# Side-chain preferences of a minibinder against a Streptomyces ferredoxin

The target is a ferredoxin from Streptomyces: MHPRTQTSTTLELDALDLPDPAHLTEDQRCGRHCLWCPTPTPLTVENAVDLGERREPEHWFPRCCPTCIRAQARTHGSMCEVCVETPAACETAAALRQLVREHSR

The starting design is a helical minibinder of 89 residues: NPAVERARRNLQKPDEATFDTGYLQLADIIEQDKDEEVKEEAREALREAAEEHPEQMEEVLAEDLYDEDNEDMREIGQTLLAIVEARLQ

Backbone model:
Amino acid sequence: MHPRTQTSTTLELDALDLPDPAHLTEDQRCGRHCLWCPTPTPLTVENAVDLGERREPEHWFPRCCPTCIRAQARTHGSMCEVCVETPAACETAAALRQLVREHSR
Amino acid sequence: NPAVERARRNLQKPDEATFDTGYLQLADIIEQDKDEEVKEEAREALREAAEEHPEQMEEVLAEDLYDEDNEDMREIGQTLLAIVEARLQ
């Protein structure tokens, strides 16, 4: 599978807007469960989307399932002021689209 | 509808990020909006983009960006693919 040529791994994962880790379970903070699924959802090596290790306010390892990363990519463009005004400048949207590409079939 | 028109303008741009954003904005409308007239406007914008820019639409469709569990979006995705394939023959 060859997505578009813009498949660079230089992602701005810090641009992702993640939940407060204090409100998550330990399984979500350590990356064993999906960050956004409404029920406990274990991740496998094959389906885990790495959202980038975080160190503030604590050290944690957010990950999500492919369904949730696609949902985030779809909904971000409607709610983001940068995406409405200047889509090409939005680092968050670019990171979301790249994560989808890396985990699509 | 202003959201649809913004997305339609994005779909006229050659830049991949802008085109993909336009696609995703319309997909979100089709999946979430309750107003069927607005959803049909979004569907029409996607069909027009597939007719006018089949190469770019083919690429975004290959990225599997839509929610396959949403019946409305799955149906339009199949339609868009058919348009693209016909245009690129």

The site is largely helical and rich in arginine. The target's Arg4, Arg74, Arg97 and Arg101 face acidic binder residues, while its Thr75, Gly77, Ser78, Val84 and Pro87 offer uncharged surface. The binder meets them mainly through helix 2, with contributions from helices 1 and 4 and the loop after helix 4.

All structures and changes in binding described here are predictions, and none has been measured. Each candidate carries one mutation and is compared with the template, the best design up to that point.

## Helix 2 and its neighbours

The first candidate changes Thr18 to Tyr and is disfavored by the calculation. Threonine at this helix 2 position rests against the target's Pro87, and tyrosine keeps that contact while extending to Ala88. The contacts alone do not explain the result, although a bulky ring may fit less comfortably here.

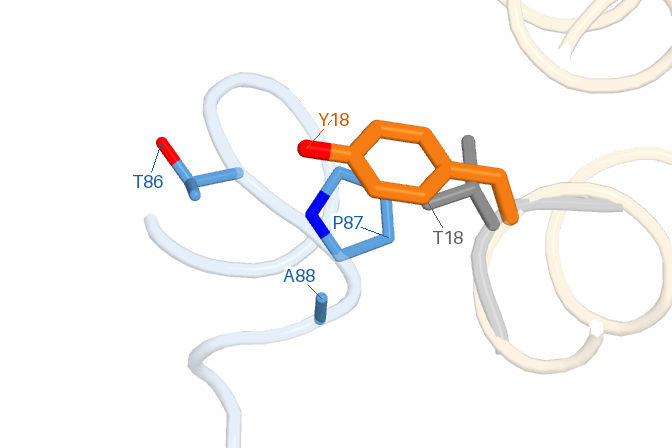
Thr18 to Tyr, with the old side chain in gray, the new one in orange, and the target's Thr86, Pro87 and Ala88 in blue. In every panel, a dashed line is a polar contact in that particular model; some don't hold up in repeat predictions, and the text doesn't count them.

Mutating Asp20 to Leu is expected to hurt. The aspartate lies against the target's Arg97 and forms salt bridges with it and Arg101, whereas leucine cannot be placed with confidence. A hydrocarbon side chain has no way to balance these positive charges, which is a likely source of the penalty.

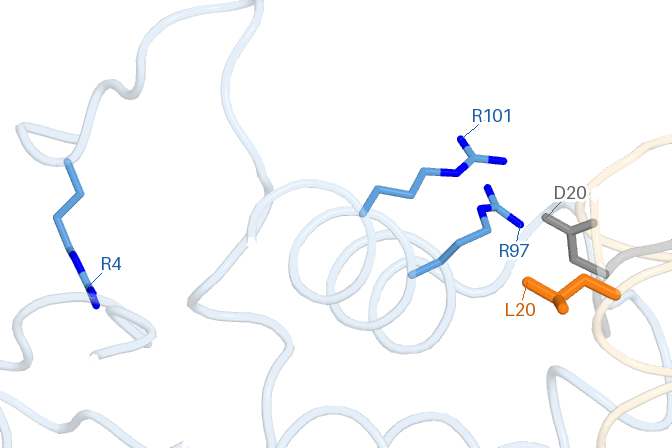
Asp20 to Leu, shown with the target's Arg4, Arg97 and Arg101.

With Glu16 to Gln, the candidate is expected to be a much weaker binder. Glutamate, at the start of helix 2, pairs with the target's Arg4 and Arg101, while the position of glutamine is uncertain. Because the amide has nearly the same size and shape, the result points to the negative charge as the feature that matters.

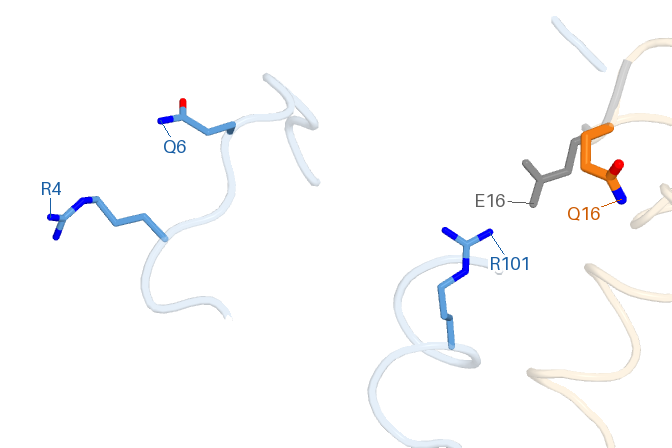
Glu16 to Gln, with Arg4, Gln6 and Arg101 of the target.

The calculation favors Asp28 to Tyr, and this candidate becomes the template. Further along helix 2, the aspartate contacts the target's Thr75 and hydrogen-bonds to Ser78. Tyrosine gives up that bond but lies across the target's Arg74, Thr75 and Ser78. The broad surface of the ring appears to outweigh both the lost bond and a lost contact between the binder's Leu24 and the target's Arg97.

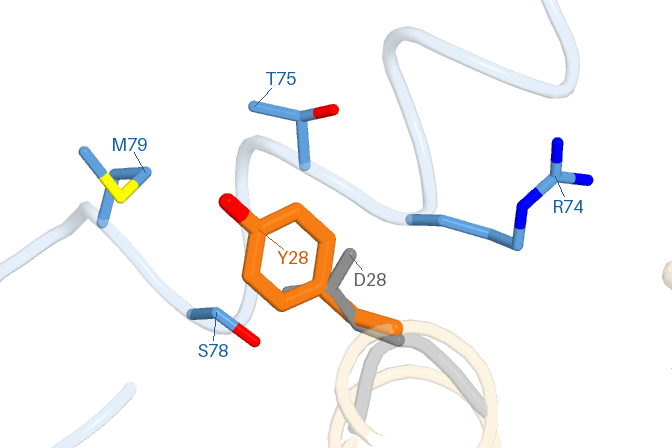
Asp28 to Tyr beside the target's Arg74, Thr75, Ser78 and Met79.

At the same position, Tyr28 to Lys is strongly disfavored. The ring's contacts with the target's Arg74, Thr75 and Ser78 give way to a side chain with no reliable placement. Lysine is flexible, lacks a flat face and brings positive charge near an arginine, any of which could contribute. The template keeps Tyr28.

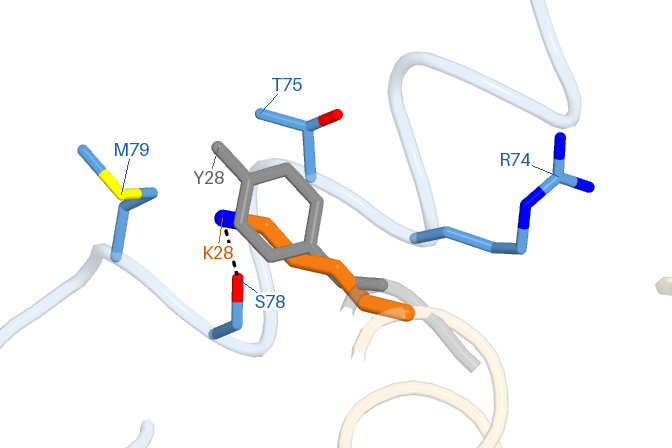
Tyr28 to Lys, with target residues Arg74, Thr75, Ser78 and Met79.

Ala17 to Gly is expected to give a weaker binder. The alanine sits against the target's Ala88, while glycine only grazes Arg97. Although the binder's Leu24 regains its contact with that target arginine, removing the methyl group probably costs both local packing and some stability in helix 2, since glycine is a poor helix former.

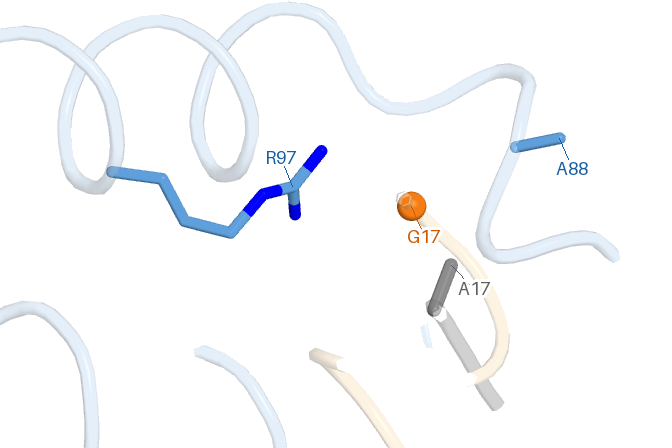
Ala17 to Gly, shown with the target's Ala88 and Arg97.

In helix 1, Asn10 to Leu is expected to hurt considerably. Asparagine makes only glancing contact with the target's Pro87, and leucine settles against it. The added packing does not account for so large a penalty, and it shows that a closer hydrophobic contact need not improve a design.

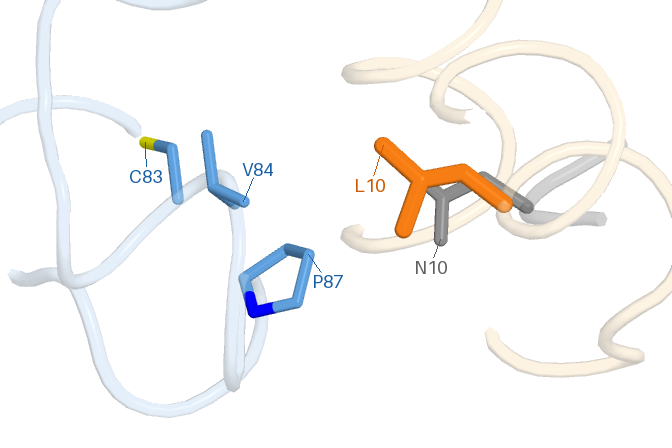
Asn10 to Leu near Cys83, Val84 and Pro87 of the target.

Back in helix 2, Asp20 to Gln is disfavored. Both side chains lie against the target's Arg97, but the binder's Leu24 loses contact with the target's Ala73, and its Tyr28 with the target's Arg74. Asp20 shows no salt bridge in this template. Even so, the results for leucine and glutamine together suggest that a short acidic residue suits these basic surroundings.

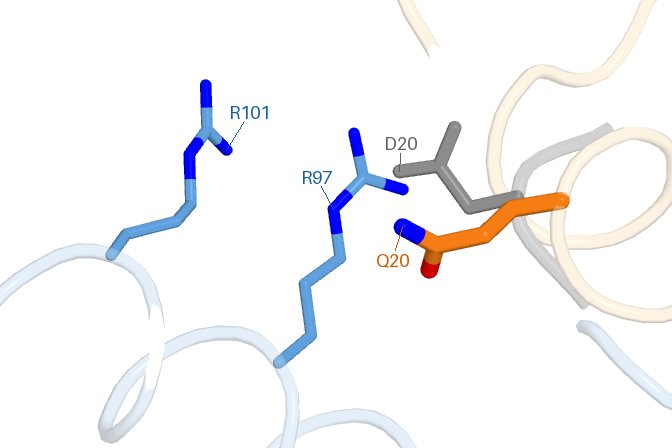
Asp20 to Gln, with the target's Arg97 and Arg101.

The candidate carrying Asp15 to Ile, in the loop before helix 2, is expected to bind more weakly. Either residue merely brushes the target's Ala88. Elsewhere, the binder's Asp20 gains a salt bridge to the target's Arg97, while Leu24 and Tyr28 lose their respective contacts with the target's Ala73 and Arg74. The cost may therefore be indirect, arising from how the loop positions the helix.

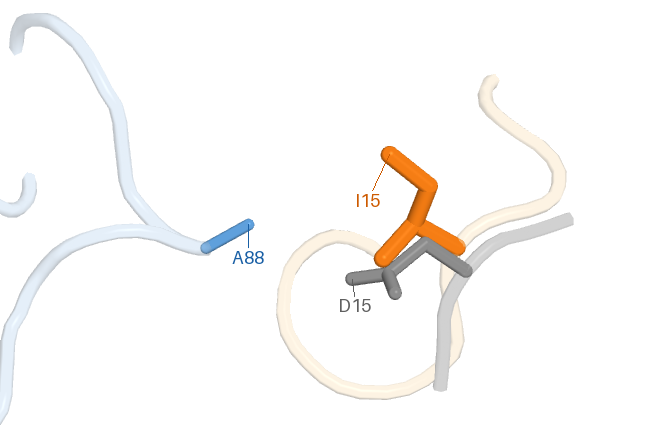
Asp15 to Ile beside the target's Ala88.

## Helices 4 and 5 and the connecting loop

Asp64 to Tyr, in helix 4, is expected to help and joins Tyr28 in the template. Aspartate scarcely reaches the target's Arg70, Ser104 and Arg105, whereas tyrosine presses against Arg70 and Val100. An aromatic ring plausibly suits both the valine and the aliphatic stem of the arginine. The binder's Leu65 gives up its own contact with Val100, and its Glu68 gains a salt bridge to the target's Arg74.

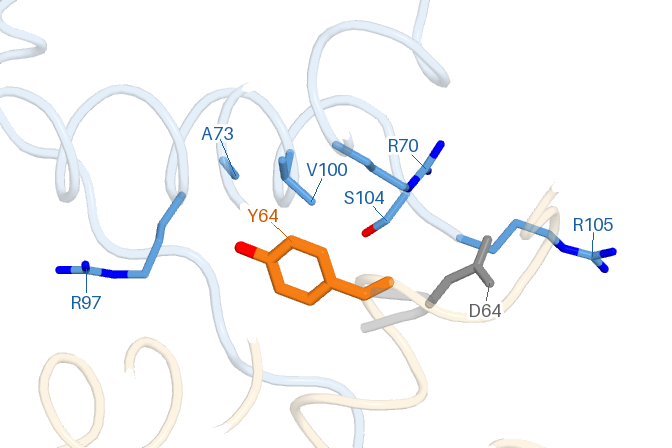
Asp64 to Tyr among the target's Arg70, Ala73, Arg97, Val100, Ser104 and Arg105.

Met73 to Leu, in helix 5, is favored by the calculation and is carried forward. Methionine has no persistent contact with the target, but leucine leans on the target's Arg74. A backbone hydrogen bond also appears between the binder's Tyr66 and the target's Arg70. The less flexible leucine may help to settle the adjoining loop as well as adding its own contact.

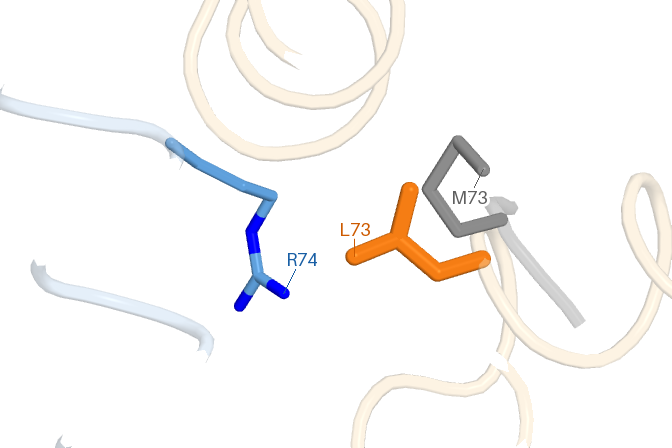
Met73 to Leu, shown with Arg74 of the target.

Changing Asp67 to Ala within that loop is expected to give a stronger binder, and the template takes up the mutation. Aspartate by now has only marginal contact with the target's Thr67 and Arg70. Alanine fits against the target's Pro66 and makes a backbone hydrogen bond with Thr67. The binder's Glu63 also gains a backbone hydrogen bond with the target's Arg70, and its Tyr66 reaches the target's His103. A smaller side chain seems to let the loop lie closer.

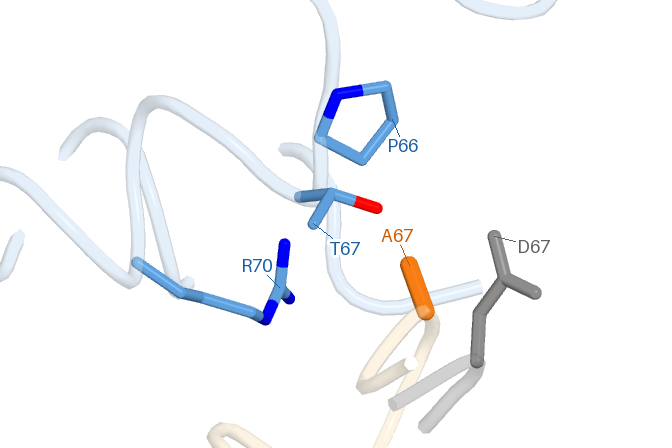
Asp67 to Ala, with the target's Pro66, Thr67 and Arg70.

The calculation disfavors Glu63 to Ser. This helix 4 glutamate forms salt bridges with the target's Arg4 and Arg101 and lies along Arg101 and Ser104. Serine, short and neutral, only skims the target's Val100, Arg101 and Ser104. The binder's Tyr66 also loses packing against the target's Arg70, His103 and Arg105, which suggests that the glutamate helps to hold the loop in place.

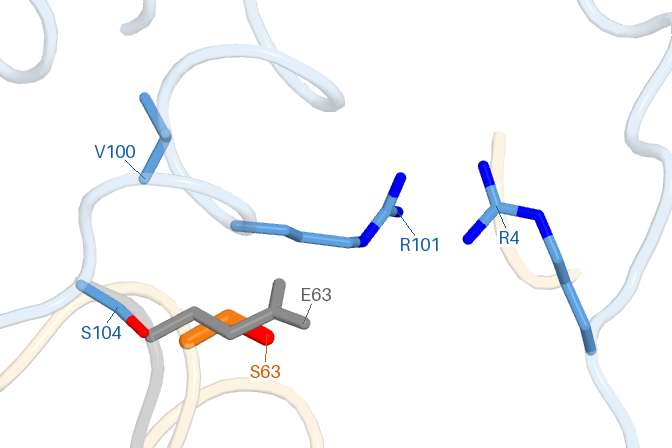
Glu63 to Ser near the target's Arg4, Val100, Arg101 and Ser104.

Tyr64 to Glu is expected to hurt. In the current template the ring covers the target's Val100, while glutamate hardly engages either Val100 or Arg70. Neighbouring contacts are lost too, including those of the binder's Tyr66 and Ala67 with the target's His103 and Pro66. Both acidic residues tried here fall behind tyrosine, so packing appears to matter more than charge despite the nearby arginines.

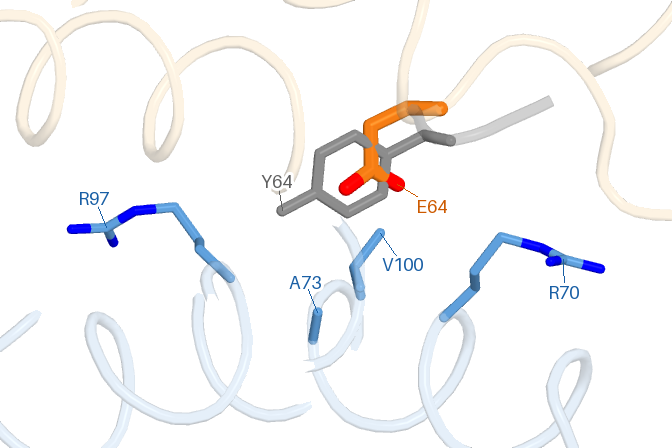
Tyr64 to Glu, with Arg70, Ala73, Arg97 and Val100 of the target.

A weaker binder is expected from Glu63 to Val. Valine makes close contact with the target's Val100 and Arg101 but cannot form the glutamate's salt bridges. The binder's Asp20 picks up a bridge to Arg101, yet its Tyr66 and Ala67 both lose packing. Taken with serine, this suggests that position 63 needs the charge and reach of glutamate, which the template retains.

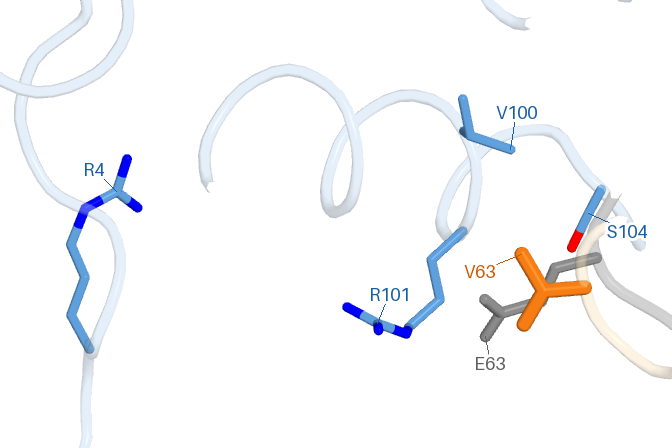
Glu63 to Val, shown with the target's Arg4, Val100, Arg101 and Ser104.

## Helices 1 and 2 against the target from Arg74 to Pro87

Thr21 to Leu is strongly disfavored by the calculation. Threonine, in helix 2, contacts the target's Pro87, and leucine extends to Gly77 and Cys83 as well. However, the binder's Ala17, Glu63 and Tyr66 lose packing against the target's Ala88, Arg101 and His103, respectively. Such scattered losses suggest that the larger side chain acts as a wedge between the proteins.

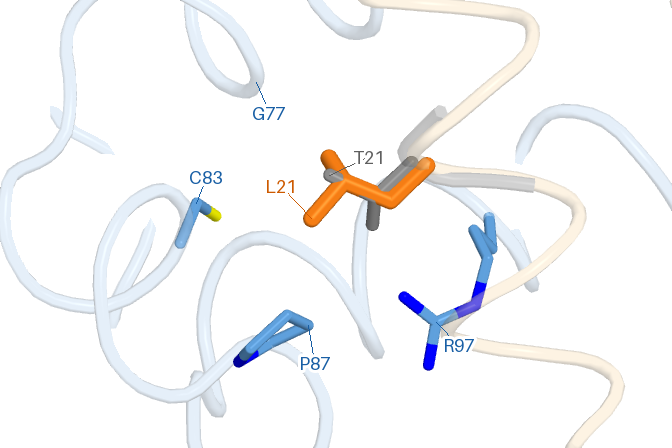
Thr21 to Leu among the target's Gly77, Cys83, Pro87 and Arg97.

Mutating Asn10 to Tyr in helix 1 is expected to hurt. Where asparagine just reaches the target's Pro87, tyrosine rests on it and hydrogen-bonds to the backbone of Val84. Across the interface, the binder's Glu63 and Tyr66 lose their backbone hydrogen bonds with the target's Arg70, although its Glu68 gains a salt bridge there. As with leucine, added bulk at position 10 may improve local contact at the expense of the overall fit.

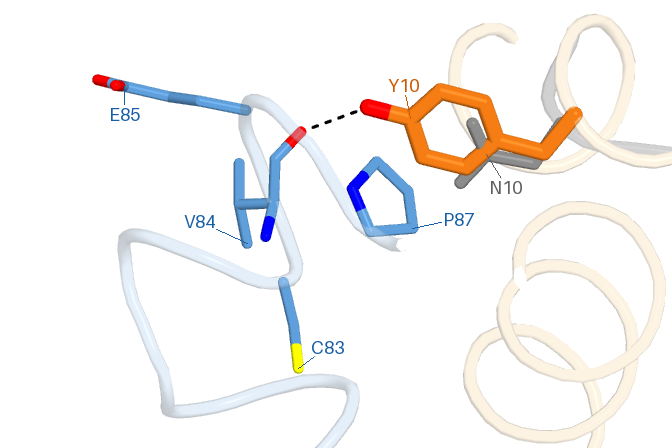
Asn10 to Tyr, with the target's Cys83, Val84, Glu85 and Pro87.

The candidate with Tyr28 to Thr is expected to be a far weaker binder. Threonine hydrogen-bonds to the backbone of the target's Arg74 but does not reproduce the ring's coverage of Arg74, Thr75 and Ser78. The binder's Tyr64 regains contact with the target's Arg70, while its Tyr66 loses packing against the target's Arg70, His103 and Ser104. Aspartate, lysine and threonine all fall behind tyrosine here, consistent with a need for broad aromatic contact.

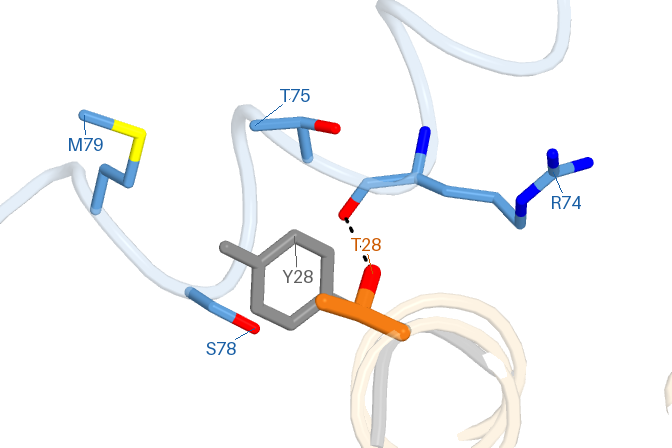
Tyr28 to Thr beside Arg74, Thr75, Ser78 and Met79 of the target.

## The interface as a whole

The best design combines Asp28 to Tyr, Asp64 to Tyr, Asp67 to Ala and Met73 to Leu, and is expected to be a much stronger binder than the starting design.

Its sequence is: NPAVERARRNLQKPDEATFDTGYLQLAYIIEQDKDEEVKEEAREALREAAEEHPEQMEEVLAEYLYAEDNEDLREIGQTLLAIVEARLQ

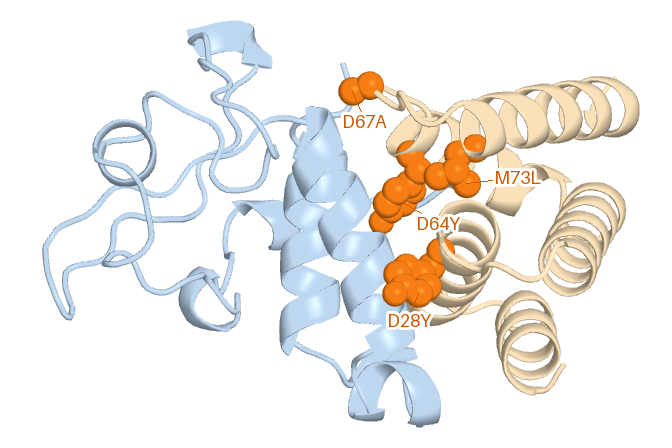
The whole final complex, with the target in pale blue, the binder in pale orange and the side chains that differ from the start as orange spheres.

Although the site is rich in arginine, the predictions favor negative charge only in particular places. Acidic residues are preferred at binder positions 16, 20 and 63, facing the target's Arg4, Arg97 and Arg101. At positions 28 and 64 tyrosine is preferred, covering the target's Arg74, Thr75 and Ser78 in the first case and Val100 in the second. Leucine at binder position 73 adds packing against the target's Arg74, and a small alanine at 67 appears to let the loop make backbone hydrogen bonds while the neighbouring Tyr66 lies against the target.

Around the target's Pro87 and Ala88, the predictions favor the binder's compact Asn10, Ala17, Thr18 and Thr21, with Asp15 retained in the loop. They weigh against adding bulk in this region, reducing Ala17 to glycine, neutralizing the acids at 16, 20 and 63, or exchanging the rings at 28 and 64 for charged or small polar side chains.